Engineer: The target is a DUF1272 domain-containing protein, possibly just one domain of it. Its site combines a charged helix with neighbouring loops, and the binder is an antibody Fv, numbered sequentially along each chain.

Target: MLEMRPDCERCGRDLPADKHGAFICSFECTFCADCADKLEERCPNCGGDLLDRPMREGPALAKFPASTERRHPGARG

Starting Fv: VH: EVQLVQSGGGLVKPGGSLRLSCAASGIILDKFLISWVRQAPGKGLEWVSVIAQDDAIHYADSVKGRFTISRDNSKNTLYLQMNSLRAEDTAVYYCARENDWSKKSDAFAYWGQGTLVTVSS VL: DIQMTQSPSSLSASVGDRVTITCRASQSVVKFLNWYQQKPGKAPKLLIYAASSLQSGVPSRFSGSGSETEFTLTISSLHPDDFATYYCQQDLLIPSLTFGQGTKVEIK

Co-folded model of the target and the binder:
């Protein structure tokens, strides 16, 4: 199941699962659109593509909620 | 003419408070990454606090809980409220804004002139 | 945290010399590496962003190169105006904007 991560790994910006603008690599590293543009759509971890993340919303999101584990290092303090 | 004009520094005793201001003209602060960076006498540059493009706020561990960054977009002005000041906070404080959006860079292209804060008995 | 280490800490050179300053990151910063010049009593000035992009208004004798963990600032022919301290800075991880310790360039 696609892990809907809650934040940009580069800048820490919130990336709600029910909104557009998140970009992911094949390992689900997640970045906001601005950071993905600055990364030239390449994941700094695996070197692969960064592509638009599909949204999850409504009943699907209620049944299968997004991850709450923040990935940005600054969010961990 | 682009300017970041700083004010609010001075001499203060330990435990005291100061509010720094950084007024922008010729550039806007809204929706840009803007930051306070300090430099202790004879030392290098140290990041202090930032407001990100989405208004998220972050602090260096050394100032967390004591300093508060804010932005007043109607006045195009950045503030730093500094409370519970310590001797090690003595530094020149700079405000800085990231590069223009066309550069696709968060590098600090615009800097204020610097404001000296001295914390001494 | 990503640590940035500059070398050398200081150098002396003559006008017209080629000067090279190195910045090493403790982990890859891809190309998210900036260079600043600072003269005594003045604010820093952005020279290079994104490892190699020259900021507007900066003389073309300044250039940057490198990627990942190792970066170089080069002044192709040193001018008297280039007496300053130079800082590298990573901006891969926002807000953890880490500066190098600085390199002081003294002109003989």
């Amino acid at each position: 199941m696609l892990e809907m991560r809650p934040d940009c790994e580069r800048c820490g910006r919130d990336l709600p699962a029910d909104k557009h603008g998140a970009f992911i690599c094949s390992f689900e590293c997640t970045f906001c659109a601005d950071c993905a543009d600055k990364l030239e759509e390449r994941c700094p971890n695996c070197g692969g593509d960064l592509l638009d993340r599909p949204m999850r919303e409504g009943p699907a999101l209620a049944k299968f909620p997004a991850s709450t584990e923040r990935r940005h290092p600054g969010a961990r303090g | 003419e682009v300017q970041l004009v700083q004010s609010g520094g001075g001499l203060v005793k330990p435990g005291g408070s100061l509010r720094l201001s950084c007024a922008a003209s010729g550039i806007i602060l809204d929706k840009f990454l803007i930051s306070w960076v300090r430099q202790a006498p004879g030392k290098g540059l140290e990041w202090v606090s930032v407001i990100a493009q989405d208004d998220a706020i972050h602090y260096a561990d050394s100032v967390k809980g004591r300093f508060t960054i804010s932005r007043d977009n109607s006045k195009n002005t950045l503030y730093l409220q500094m409370n519970s000041l310590r001797a090690e906070d003595t530094a020149v404080y700079y405000c800085a804004r990231e590069n223009d959006w066309s550069k696709k860079s968060d590098a600090f292209a615009y800097w204020g002139q610097g404001t000296l804060v001295t914390v001494s008995s | 945290d990503i640590q940035m280490t500059q070398s050398p800490s200081s150098l002396s050179a003559s006008v017209g010399d080629r000067v090279t300053i190195t910045c090493r990151a403790s982990q890859s910063v891809v190309k998210f590496l900036n260079w600043y010049q600072q003269k005594p009593g003045k604010a820093p000035k952005l020279l290079i962003y994104a490892a190699s992009s020259l900021q507007s208004g900066v003389p073309s004798r300044f250039s940057g190169s490198g990627s990942e963990t190792e970066f170089t600032l080069t002044i192709s022919s040193l001018h008297p105006d280039d007496f300053a301290t130079y800082y590298c800075q990573q901006d891969l991880l926002i807000p953890s904007l880490t500066f190098g310790q600085g390199t002081k360039v003294e002109i003989k």

Analyst: All structures and changes in binding here are predicted, not measured. Binder residues are marked heavy or light; the rest are the target's.

Engineer: Heavy Gln53 grazes Arg13, Asp34 and Lys38, and light Pro95 grazes His72. Is binding gained or reduced with heavy Q53K plus light P95R?

Analyst: Gained, in the prediction, so this becomes the parent sequence. Heavy Lys53 forms a salt bridge with Asp34, despite nearby Arg13. Light Arg95 hydrogen-bonds to the Arg71 backbone, while light Ile94 loses its bond to His72. Either substitution could be responsible.

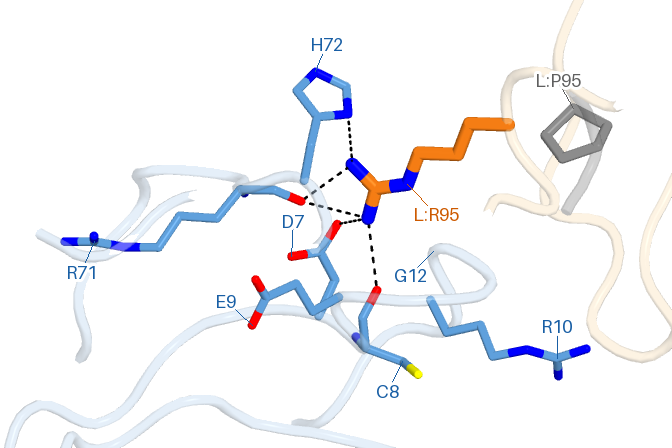
Light P95R near Arg10, Arg71 and His72, with the old side chain gray, the new orange and target residues blue. Only one of the repeated predictions is pictured each time, with dashes for its possible hydrogen bonds; the description keeps to bonds found in a majority of the models.

Engineer: Heavy Glu98 pairs with Lys38, and the backbone of light Leu92 hydrogen-bonds to Arg10. Is binding lost with heavy E98I plus light L92I?

Analyst: Yes, predicted binding declines sharply, and no reliable complex emerges. Removing an acid beside Lys38 may hurt, but this mutant cannot separate the substitutions.

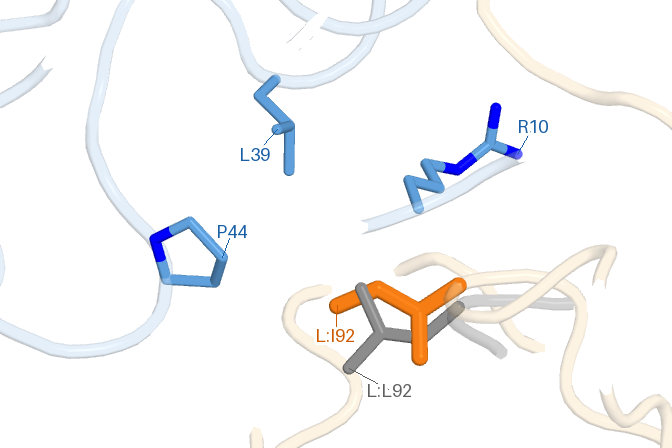
Light L92I beside Arg10, Leu39 and Pro44.

Engineer: Heavy Ala56 rests on Gly12, and light Phe32 on Arg10, Lys38 and Leu39. Does the mutant with heavy A56L plus light F32E bind more tightly than the parent sequence?

Analyst: No, less tightly, as modelled. Heavy Leu56 reaches Cys11 and Arg13, but light Glu32 only brushes Lys38. Lost aromatic packing probably outweighs any gain.

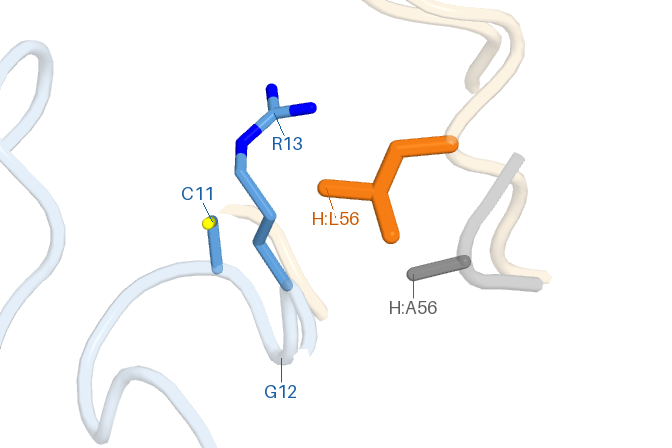
Heavy A56L beside Cys11, Gly12 and Arg13.

Engineer: Heavy Lys103 has no stable contact, while heavy Lys104 lies against Asp37 in a salt bridge. Verdict on heavy K103P/K104R?

Analyst: Predicted to be strongly detrimental, with no dependable placement. Arginine keeps the charge, so its shape or proline's constraint on the loop may be at fault.

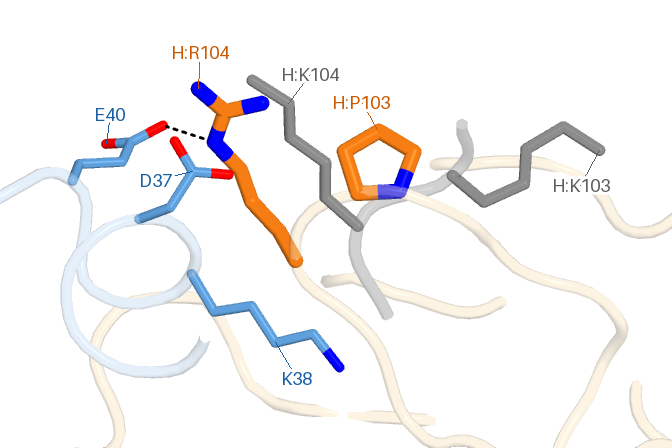
Heavy K103P/K104R near Asp37, Lys38 and Glu40.

Engineer: Heavy Asp106 forms salt bridges with Arg10 and Lys38 but sits near Asp34. Is binding gained or reduced with heavy D106N?

Analyst: Neither; computed binding is about unchanged, and the parent sequence stays. Heavy Asn106 hydrogen-bonds to Arg10 and still touches Lys38, though heavy Glu98 loses its bridge. Less repulsion from Asp34 may offset the lost attraction.

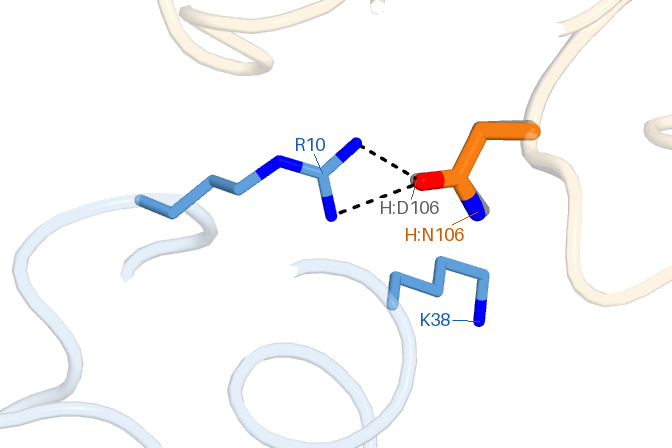
Heavy D106N with Arg10 and Lys38.

Engineer: Heavy Asp54 pairs with Arg13, and light Leu92 has its backbone bond to Arg10. Is binding lost with heavy D54P plus light L92I?

Analyst: Yes, it is expected to decline. Light Ile92 keeps the backbone bond, whereas heavy Pro54 lets go of Arg13, making the missing salt bridge the likelier cause.

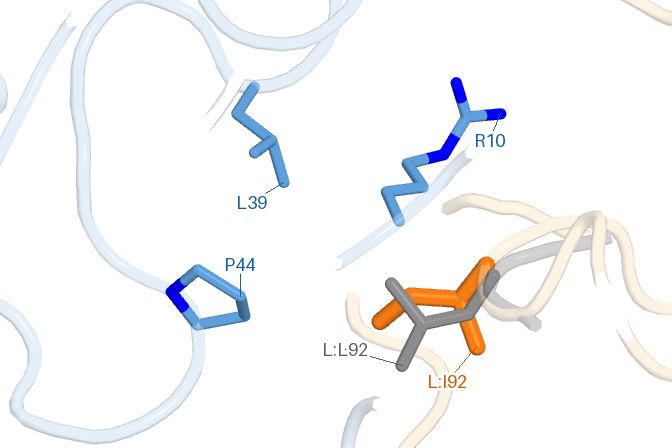
Light L92I with Arg10, Leu39 and Pro44.

Engineer: Light Phe32 covers Arg10, Lys38 and Leu39, light Leu92 bonds to Arg10, and light Arg95 to Arg71. Does light F32Q/L92R/R95K bind more tightly than the parent sequence?

Analyst: No, far less tightly by prediction, and its position is uncertain. Losing the ring and adding positive charge near Arg10 are both plausible causes.

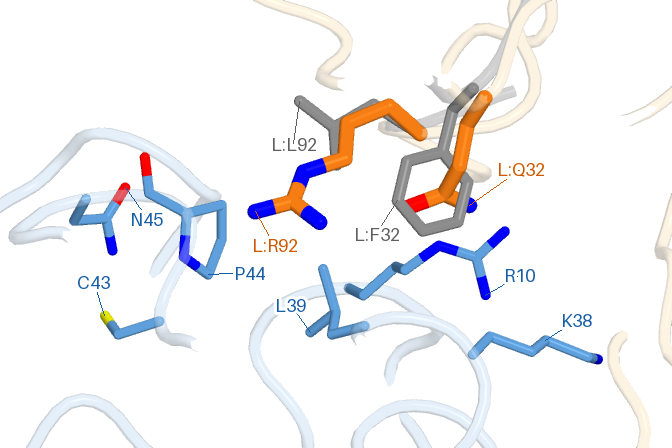
Light F32Q/L92R overlaid on the parent's pose, near Arg10, Lys38, Leu39 and Pro44.

Engineer: Heavy Ala52 just brushes Cys11, and light Leu92 bonds to Arg10. Verdict on heavy A52L plus light L92D?

Analyst: Strongly detrimental, as computed. Without a trustworthy complex, contacts cannot explain why.

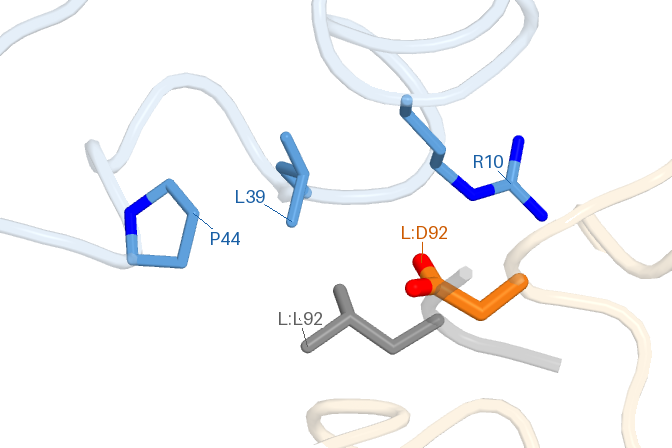
Light L92D near Arg10, Leu39 and Pro44.

Engineer: Heavy Asp106 bridges Arg10 and Lys38, while light Leu92 and light Arg95 bond to Arg10 and Arg71 respectively. Is binding gained or reduced with heavy D106I plus light L92R/R95L?

Analyst: Greatly reduced in the prediction, with no settled arrangement. Unlike asparagine, isoleucine offers Arg10 no polar side chain, which may matter, though any of the substitutions could contribute.

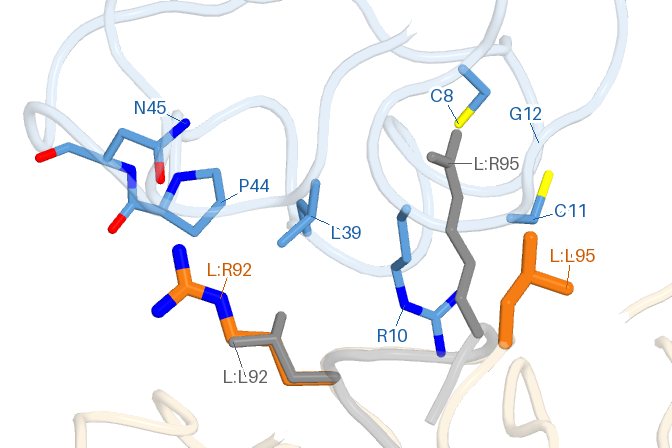
Light L92R/R95L overlaid on the parent's pose, near Arg10, Cys11, Leu39 and Pro44.

Engineer: Heavy Asp54 pairs with Arg13, light Val30 touches Pro44, and light Lys31 pairs with Glu40. Is binding lost with heavy D54Q plus light V30I/K31E?

Analyst: Yes, modelled binding falls steeply, and the geometry is unreliable. Arg13 loses its acidic partner and Glu40 would face a like charge, both probably costly.

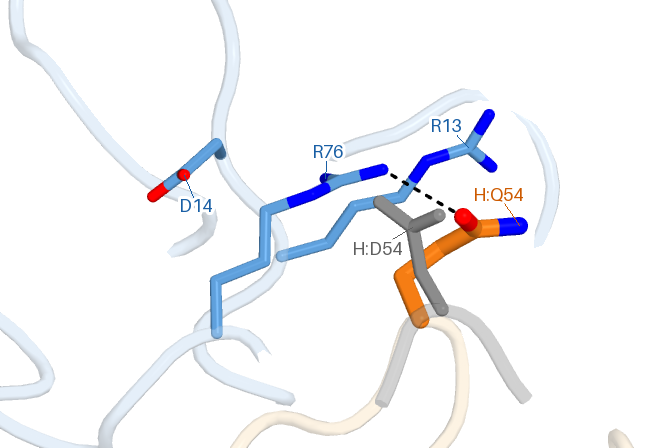
Heavy D54Q near Arg13, Asp14 and Arg76.

Engineer: Heavy Ala56 touches Gly12. Does heavy A56V bind more tightly than the parent sequence?

Analyst: Yes, more tightly by prediction, and it is carried forward. Heavy Val56 contacts both Gly12 and Arg13, so a little more bulk seems to suit this loop. Leucine also reached Arg13, but light F32E may have masked any benefit.

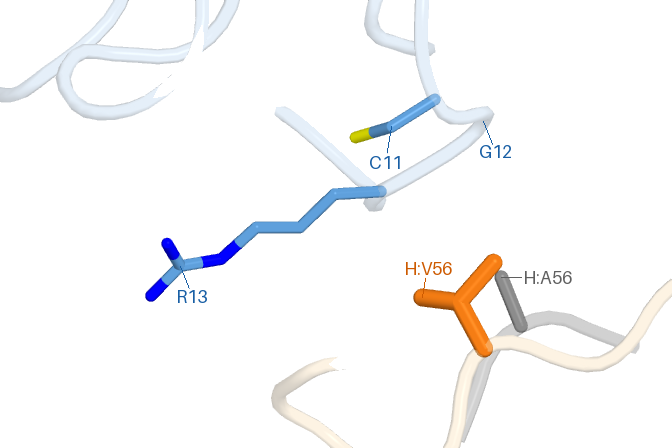
Heavy A56V beside Cys11, Gly12 and Arg13.

Engineer: Heavy Ala52 now has no lasting contact, and light Leu92 retains its bond to Arg10. Verdict on heavy A52I plus light L92F?

Analyst: Beneficial, as modelled, and both join the parent sequence. Heavy Ile52 nestles against Cys11 and Arg13. Light Phe92 keeps the backbone bond and takes over Pro44 from light Val30, while light Asp91 gains a salt bridge to Arg10. Added nonpolar packing on either chain could explain it.

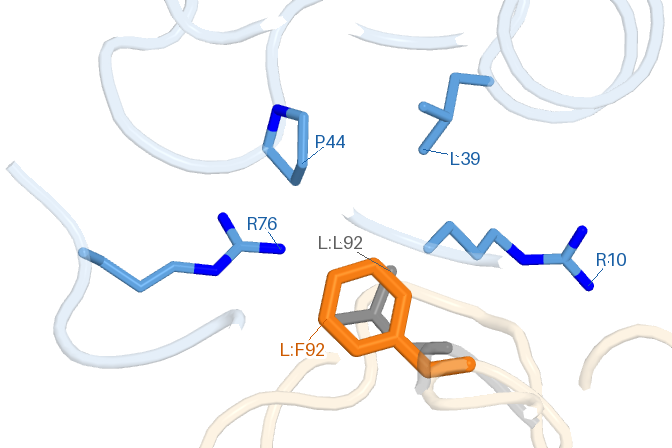
Light L92F among Arg10, Leu39, Pro44 and Arg76.

Engineer: Heavy Ile34 and heavy Trp101 make no consistent contact, and light Lys31 pairs with Glu40. Is binding gained or reduced with heavy I34V/W101P plus light K31H?

Analyst: A gain is predicted, and all are kept. Light His31 trades the salt bridge for a hydrogen bond to the Lys38 backbone. The heavy substitutions still don't engage the target but might shape the loops, so the credit is unclear.

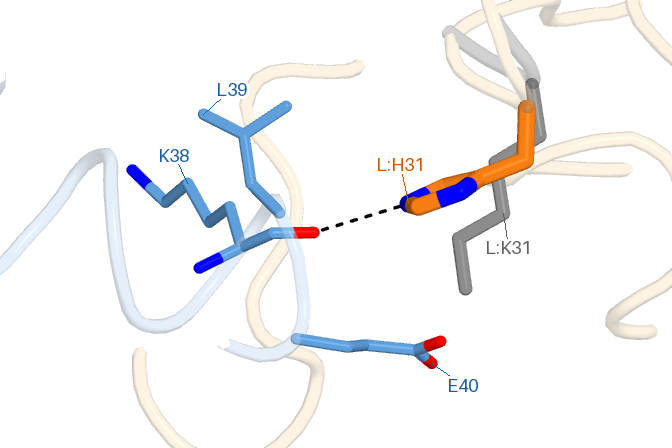
Light K31H beside Lys38, Leu39 and Glu40.

Engineer: Heavy Asp55 and heavy Ile57 lack stable contacts, while light Phe32 lies against Arg10, Lys38 and Leu39. Is binding lost with heavy D55N/I57A plus light F32Y?

Analyst: Yes, computed binding drops sharply. Light Tyr32 keeps Lys38 and Leu39 but loses Arg10, and bonds to the Lys38 backbone in place of light His31. Its hydroxyl may disturb the fit, though the heavy substitutions could act indirectly.

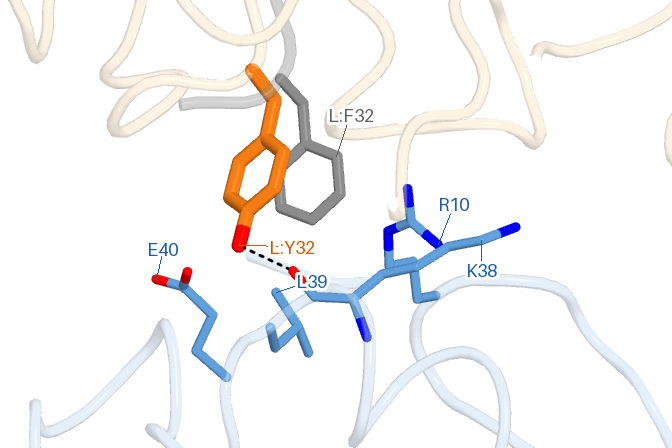
Light F32Y with Arg10, Lys38, Leu39 and Glu40.

Engineer: Starting from those same light Phe32 contacts, does light F32A alone bind more tightly than the parent sequence?

Analyst: No, far less tightly in the prediction. Light Ala32 holds none of them, and the Fv shifts. Heavy Ile52 and heavy Val56 leave Arg13, and new contacts elsewhere don't compensate. The ring apparently anchors the binder across loop and helix.

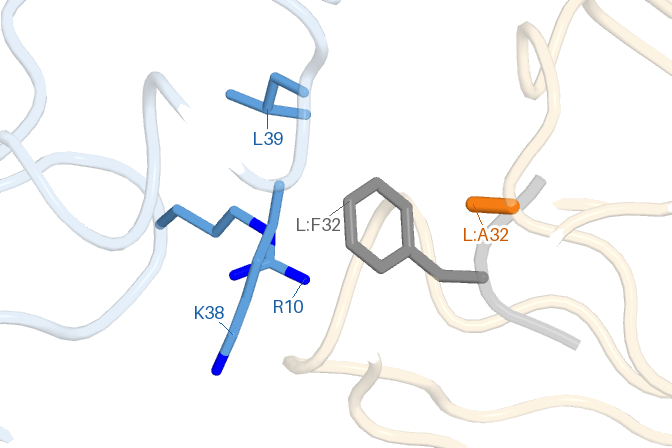
Light F32A with Arg10, Lys38 and Leu39.

Engineer: Heavy Lys53 leans on Arg13, despite their like charges, and pairs with Asp34. Verdict on heavy K53W?

Analyst: Expected to be strongly detrimental. Heavy Trp53 touches Cys11 and Arg13, but the Asp34 bridge disappears and heavy Ile52 loses Arg13. Bulk seems a poor replacement for that charge pair.

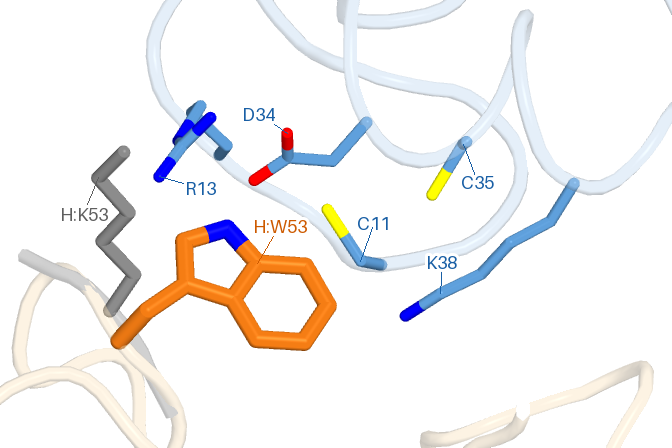
Heavy K53W near Cys11, Arg13 and Asp34.

Engineer: Which design comes out best overall?

Analyst: The one with heavy I34V/A52I/Q53K/A56V/W101P and light K31H/L92F/P95R. Its predicted binding is far better than the starting Fv's, with moderate confidence in the interface.

Final Fv: VH: EVQLVQSGGGLVKPGGSLRLSCAASGIILDKFLVSWVRQAPGKGLEWVSVIIKDDVIHYADSVKGRFTISRDNSKNTLYLQMNSLRAEDTAVYYCARENDPSKKSDAFAYWGQGTLVTVSS VL: DIQMTQSPSSLSASVGDRVTITCRASQSVVHFLNWYQQKPGKAPKLLIYAASSLQSGVPSRFSGSGSETEFTLTISSLHPDDFATYYCQQDFLIRSLTFGQGTKVEIK

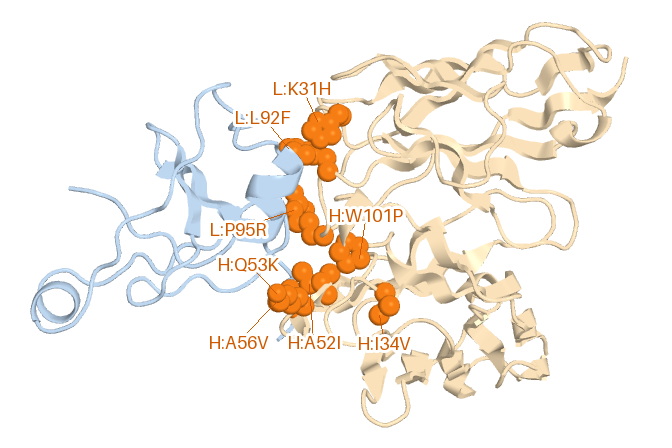
The final complex, with the target pale blue, the binder pale orange and substituted side chains as orange spheres.

Engineer: What does this target want from a binder?

Analyst: The predictions favor phenylalanine at light 32, spanning Arg10, Lys38 and Leu39, with backbone hydrogen bonds to Arg10 from light 91, 92 and 94. Complementary charges surround it: heavy Lys53 for Asp34, heavy Lys104 for Asp37, heavy Asp54 for Arg13, heavy Glu98 for Lys38 and light Asp91 for Arg10. Heavy 106 accepts aspartate or asparagine.

They also favor valine at heavy 56 against Gly12 and Arg13. Heavy Ile52, light Phe92, light His31 and light Arg95 fit too, though only combined substitutions support them.

The clearest things to avoid are stripping the ring from light 32 and putting tryptophan at heavy 53. Combined mutants also argue against polar replacements at light 32, tyrosine included, charged residues at light 92, isoleucine at heavy 98 or 106, and removing the acid at heavy 54.